# Mutating a minibinder against the toxin TscT

The target is TscT, a type II toxin-antitoxin system toxin from Bacilli.

Target sequence: MNWETKSLIEDIDIIKRKINDAVTTFDWFDDAYFKRDSDSKLTKDEIMSHGYKYHEHRRYITQHIDLLNMYLKELDTVLIDIVNASLQADQSESNA

Starting binder: SPELRELVIVAFELLAAVKSFRDAVKGFGDPQMEEIVDAMEDDIDEMIRILAKQDPDIADLARELREELDRQ

Co-folded model of the target and the binder:
């Protein structure tokens, strides 16, 4: 039980960290995409069209990144709860 | 175990968010970004598989949540 629970938590945590690394990469893309000064020459109409869609896309991307980070934190909380419950059970069994 | 049920529920919430994020990412047309989203989805599916193996009740929950997600 205790060893199997520890192995499970470690396997889940490894996967969670891979997902977190991917989300962090998207934070970097978000910063690059929405703060980049364009060197490309655009028409005035293209600049106005991109400017309108720019804020819509930025808000949508940022909202999703925030949501992903929120669920990653929730996952960490549940993993910590499992660890704490397992440690308390072991201490109770070994207590003289 | 209530904690294992909670893990599965959060994993499916994360999966749904990643699938929705894929739609946002498609607008950029960057194959590397789409590949990263695909890898995240595969990773979350692996997490769900690991959790479903722990207990038949957890496997039943994962199946129900998968069916719900597919209906969206």
């Amino acid at each position: 039980m205790n060893w199997e629970t520890k192995s499970l938590i470690e396997d889940i945590d490894i996967i969670k960290r891979k997902i977190n690394d991917a989300v962090t990469t998207f934070d970097w893309f978000d910063d690059a995409y929405f703060k980049r000064d364009s060197d490309s020459k655009l028409t005035k109409d293209e600049i106005m069209s991109h400017g309108y869609k720019y804020h819509e896309h930025r808000r949508y991307i940022t909202q999703h990144i925030d949501l992903l980070n929120m669920y990653l934190k929730e996952l960490d909380t549940v993993l910590i709860d499992i660890v704490n419950a397992s440690l308390q059970a072991d201490q109770s069994e070994s207590n003289a | 175990s209530p904690e294992l049920r909670e893990l599965v529920i959060v994993a499916f919430e994360l999966l749904a968010a990643v699938k929705s994020f894929r739609d946002a990412v498609k607008g950029f047309g960057d194959p590397q970004m789409e590949e990263i989203v695909d890898a995240m989805e595969d990773d979350i599916d692996e997490m769900i598989r690991i959790l479903a193996k722990q207990d038949p009740d957890i496997a039943d929950l994962a199946r129900e949540l998968r069916e719900e997600l597919d209906r969206q």

Every structure and verdict here comes from prediction, not from measured affinity.

## L7H+A17G

In the binder's first helix, L7 packs against target V78, L79 and I82, and A17 against target L67 and Y71. With L7H+A17G, predicted affinity falls sharply, so the starting design remains the incumbent, the best so far. The binder shifts pose, with H7 against target L8 and I9. Lost hydrophobic packing or a glycine-loosened helix could be responsible.

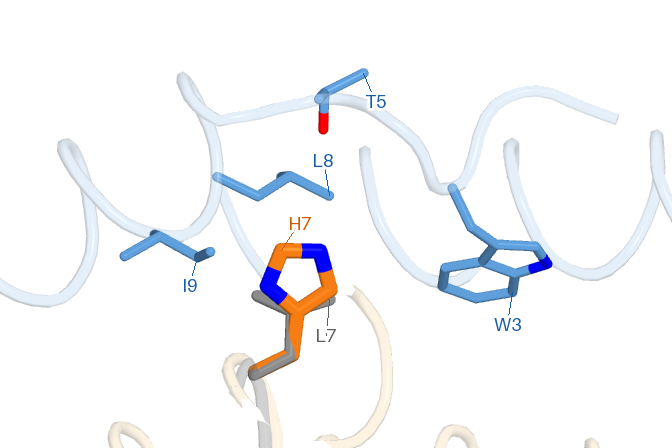
L7H (old side chain gray, new orange) near target W3, T5, L8 and I9 (blue), with the old binder laid onto the new pose. The close-ups each come from a single predicted structure, whose polar contacts are dashed; some don't hold up in repeat predictions, and the text doesn't count them.

## F28L+I44L

Binder F28 touches target Y33, F34 and I61, while I44, in the second helix, touches target I19. In this variant, predicted recognition is better, and it becomes the incumbent. L28 meets target F29 and Y33, L44 keeps I19, and binder L7 and L14 gain target L75 and L72, respectively. The helices may settle better, though neither mutation can be credited alone.

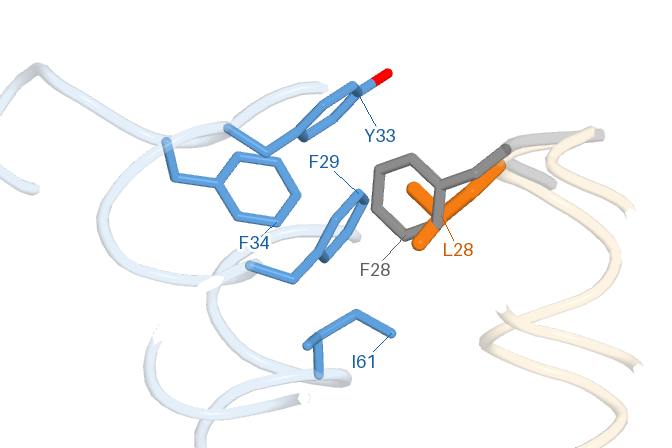
F28L with target F29, Y33, F34 and I61.

## L51Y

Binder L51 rests on target I12. The mutation is predicted to be highly unfavorable, and no reliable pose emerges. Tyrosine may be too bulky or polar for this aliphatic contact.

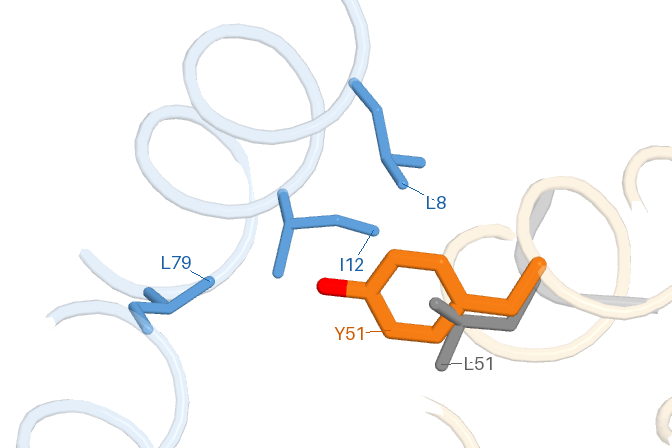
L51Y overlaid on the earlier pose, with target L8, I12 and L79.

## L14K

Binder L14 lies against target L68, Y71 and L72. Relative to the incumbent, L14K makes a far poorer predicted binder, with no dependable placement. Burying a charge among these hydrophobic side chains is probably costly.

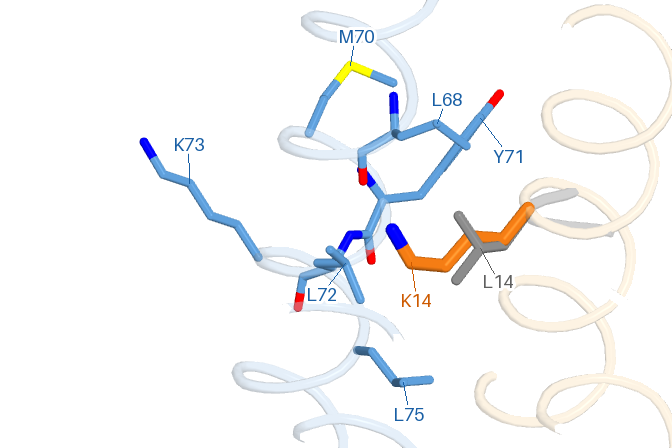
L14K overlaid on the earlier pose, with target L68, Y71, L72 and L75.

## E3R+L7M+V25I

Binder E3 touches target D81 and I82, L7 touches L75, V78 and L79, and V25 touches F26. Owing to these mutations, the modelled complex weakens. R3 keeps the same neighbors and M7 adds target I12 and I82, but I25 leaves F26 and only grazes I61, which binder F21 loses. Those losses may outweigh the gains.

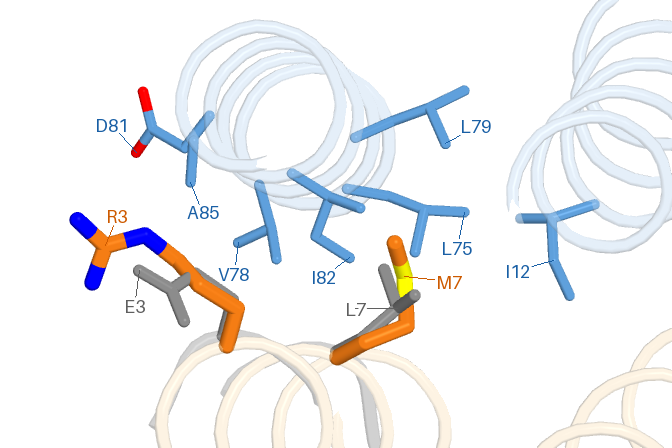
L7M and E3R with target I12, L75, V78, L79, D81 and I82.

## E3Q+I50M+L51F

Binder E3 sits by target D81 and I82, while I50 and L51 share target I12. With these mutations, predicted affinity drops steeply, leaving no trustworthy pose. A ring at 51 is again suspect, although it is not tested alone here.

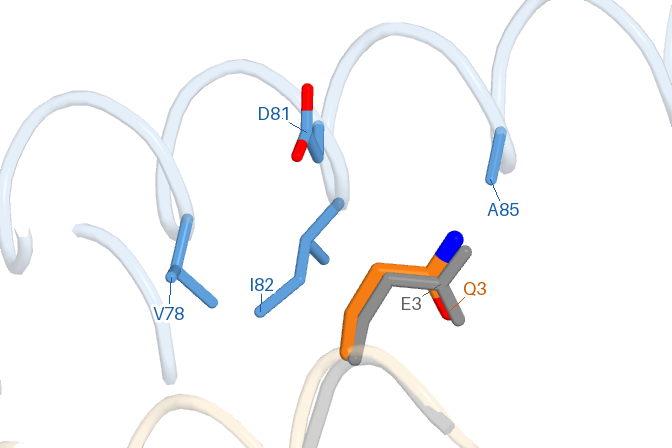
E3Q overlaid on the earlier pose, with target V78, D81, I82 and A85.

## I50W

Binder I50 packs on target I12. In the I50W variant, computed recognition is much poorer. The binder docks differently, placing W50 on target L79 and V83, perhaps because the large indole does not fit the original arrangement.

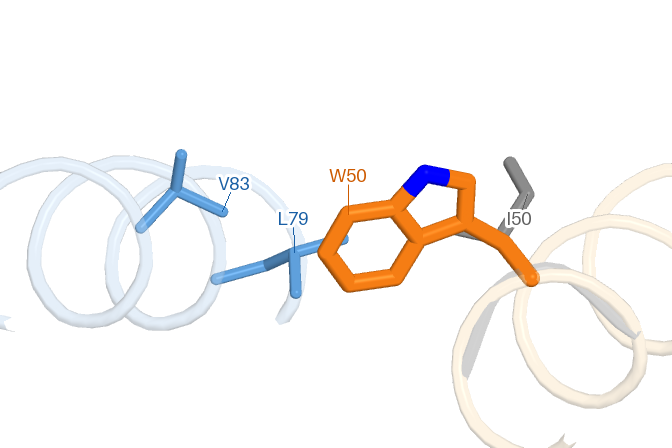
I50W near target L79 and V83, with the old binder laid onto the new pose.

## A17L

Binder A17 offers only a methyl group to target L67 and Y71. The mutation is predicted to be favorable, and the variant takes over as incumbent. L17 keeps both contacts and reaches target L68, which binder M40 also gains while losing F26. Leucine likely fills hydrophobic space that alanine leaves open.

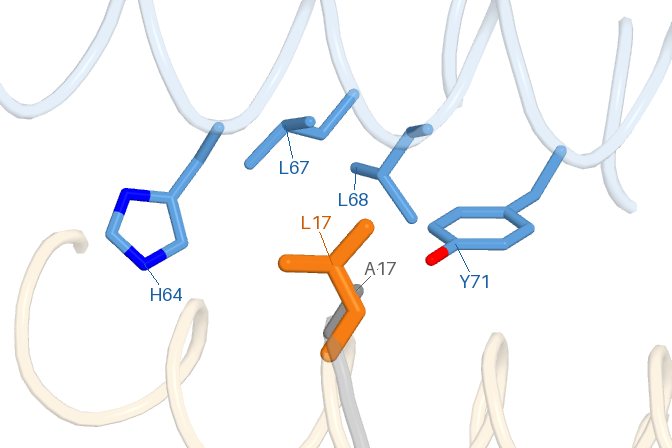
A17L with target H64, L67, L68 and Y71.

## L17A+S20D+D45N

Binder L17 covers target L67, L68 and Y71, S20 hydrogen-bonds to target H64, and D45 has no steady partner. Against the incumbent, this variant is a poorer predicted binder. A17 no longer reaches L68, and D20 merely brushes H64. Undoing the leucine gain probably matters, and the lost hydrogen bond may add to the cost.

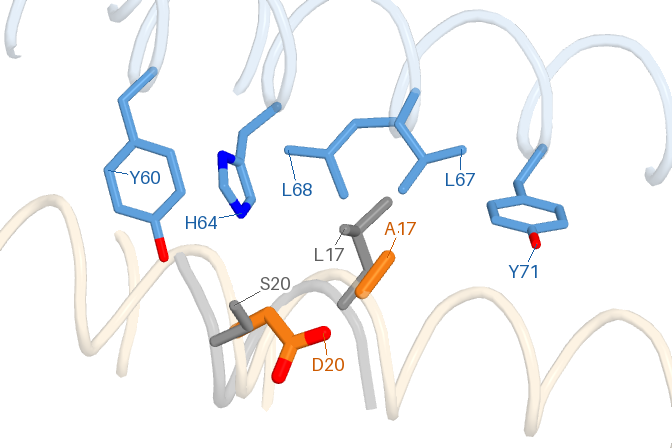
L17A and S20D with target Y60, H64, L67, L68 and Y71.

## E3G+I36L+L51F

Binder E3 contacts target D81 and I82, I36 contacts A22 and F26, and L51 contacts I12. With these mutations together, the modelled complex weakens greatly and cannot be placed with confidence. The aromatic at 51 fits earlier results, though glycine could also fray the first helix.

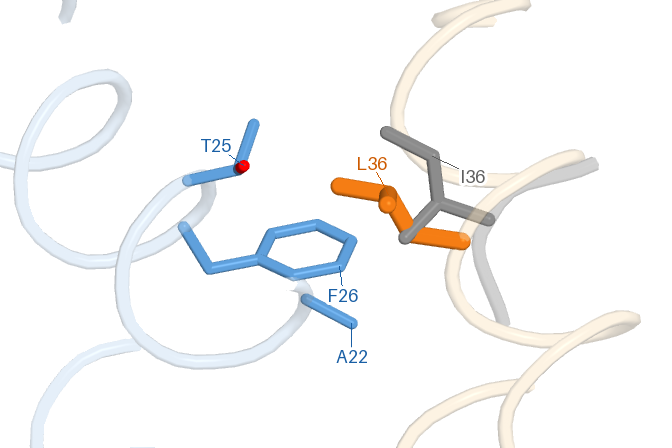
I36L overlaid on the earlier pose, with target A22, T25 and F26.

## L4I+L7S+L28V

Binder L4 skims target L8 and I82, L7 packs on L75, V78, L79 and I82, and L28 meets F29, Y33 and H57. With this trio, predicted affinity plunges, and no reliable pose remains. Shrinking positions 7 and 28 plausibly strips hydrophobic contact from both ends of the first helix.

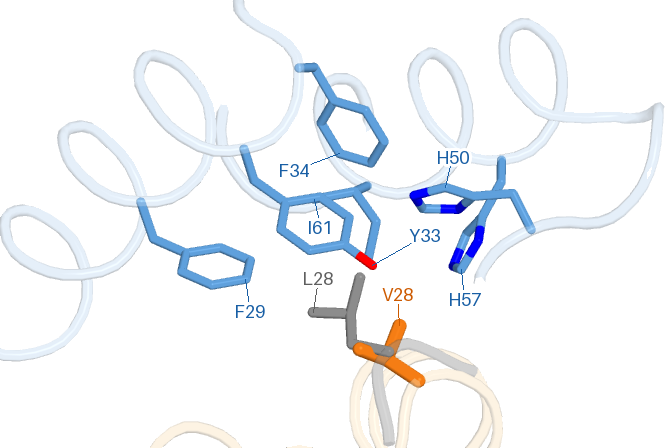
L28V overlaid on the earlier pose, with target F29, Y33, F34, H50, H57 and I61.

## L17N+D43K+M47E

Binder L17 packs on target L67, L68 and Y71, D43 forms a salt bridge with target K18, and M47 touches target I12, I15, K16 and L75. In this variant, predicted recognition is far poorer. The pose changes, putting N17 on target V23, K43 on L72 and E47 near the like-charged D76. Making two hydrophobic contacts polar while reversing the charge facing K18 probably disfavors the original fit.

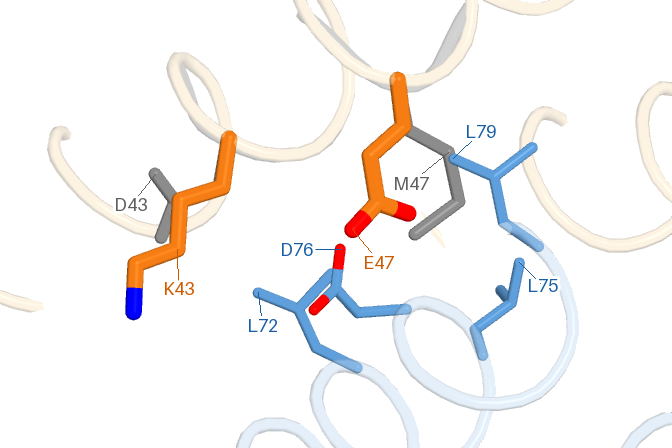
M47E and D43K near target L72, L75, D76 and L79, with the old binder laid onto the new pose.

## L7Y+V10I+F21L

Binder L7 touches target L75, V78, L79 and I82, V10 touches E74 and L75, and F21 touches F26, I61, H64, I65 and L68. The combination is predicted to be favorable and becomes the incumbent. Y7 adds target I12, I10 adds Y71, and L21 retains only F26, I61 and H64. Binder L28 gains a backbone hydrogen bond to target Y33. Fuller packing may help, but M7 also reached I12 in a weaker variant, so that contact is no guarantee.

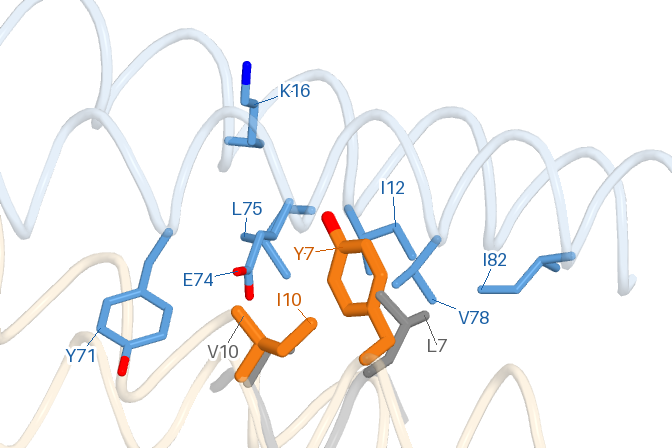
L7Y and V10I with target I12, Y71, E74, L75, V78 and I82.

## E3L+L14F+L21N

Binder E3 meets target D81, I82 and A85, L14 meets L68, Y71, L72 and L75, and L21 meets F26, I61 and H64. Compared with the incumbent, this is a much poorer predicted binder, lacking a dependable pose. F14 may crowd its site, or N21 may bring a polar amide into a largely hydrophobic one.

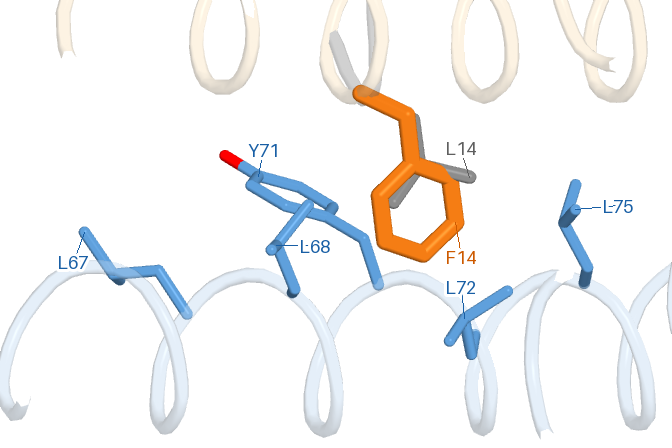
L14F overlaid on the earlier pose, with target L67, L68, Y71, L72 and L75.

## Y7F+V18R

Binder Y7 spans target I12, L75, V78, L79 and I82, while V18 just grazes target L68. Owing to this pair, the modelled complex weakens severely, and its placement is uncertain. Since position 7 also works without a hydroxyl, as leucine, the charged arginine near L68 seems the likelier cause.

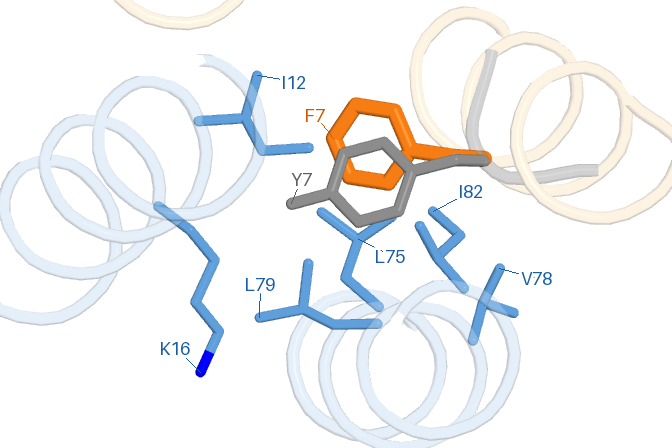
Y7F overlaid on the earlier pose, with target I12, K16, L75, V78, L79 and I82.

## E6Y+L21K+E46D

Binder E6 touches target V78 near the like-charged D81, L21 touches F26, I61 and H64, and E46 touches I15. With these mutations, predicted affinity falls a long way, and no credible pose is found. Lysine against target F26 and I61 is a plausible cause, though not an isolated one.

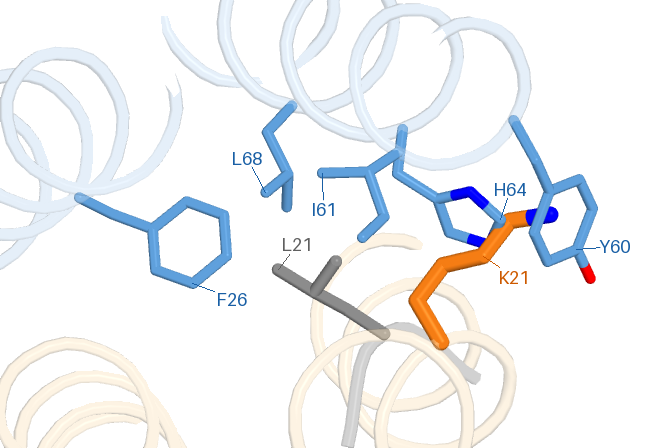
L21K overlaid on the earlier pose, with target F26, Y60, I61, H64 and L68.

## The final design

The best design carries L7Y+V10I+A17L+F21L+F28L+I44L. It is predicted to bind far better than the starting binder, through a confidently modelled interface.

Final sequence: SPELREYVIIAFELLALVKSLRDAVKGLGDPQMEEIVDAMEDDLDEMIRILAKQDPDIADLARELREELDRQ

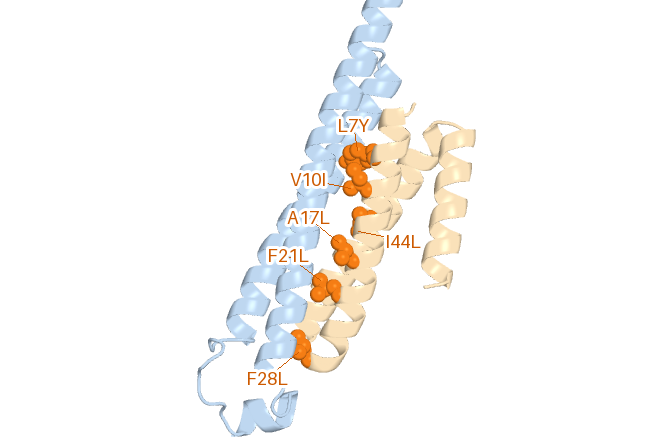
The final complex, with the target pale blue, the binder pale orange and the mutated side chains as orange spheres.

## What TscT wants from a binder

The predictions favor two helices presenting well-fitted hydrophobic side chains. On the binder's first helix, Y7 and I10 cover the area around target L75, leucines 14 and 17 pack around target L68 and Y71, and leucines 21 and 28 meet target F26 and Y33, respectively. Among the gains, only leucine at 17 is tested alone.

On the second helix, the favored design has M33, I36 and M40 against target F26, L44 against I19, M47 against I15 and L51 against I12. It also keeps the hydrogen bond from binder S20 to target H64 and the salt bridge from binder D43 to target K18.

Single mutations argue against lysine at binder position 14, tryptophan at 50 and tyrosine at 51. Combined mutations suggest, less firmly, avoiding phenylalanine at 51, serine or histidine at 7, and polar or charged side chains at 17, 18, 21 and 47.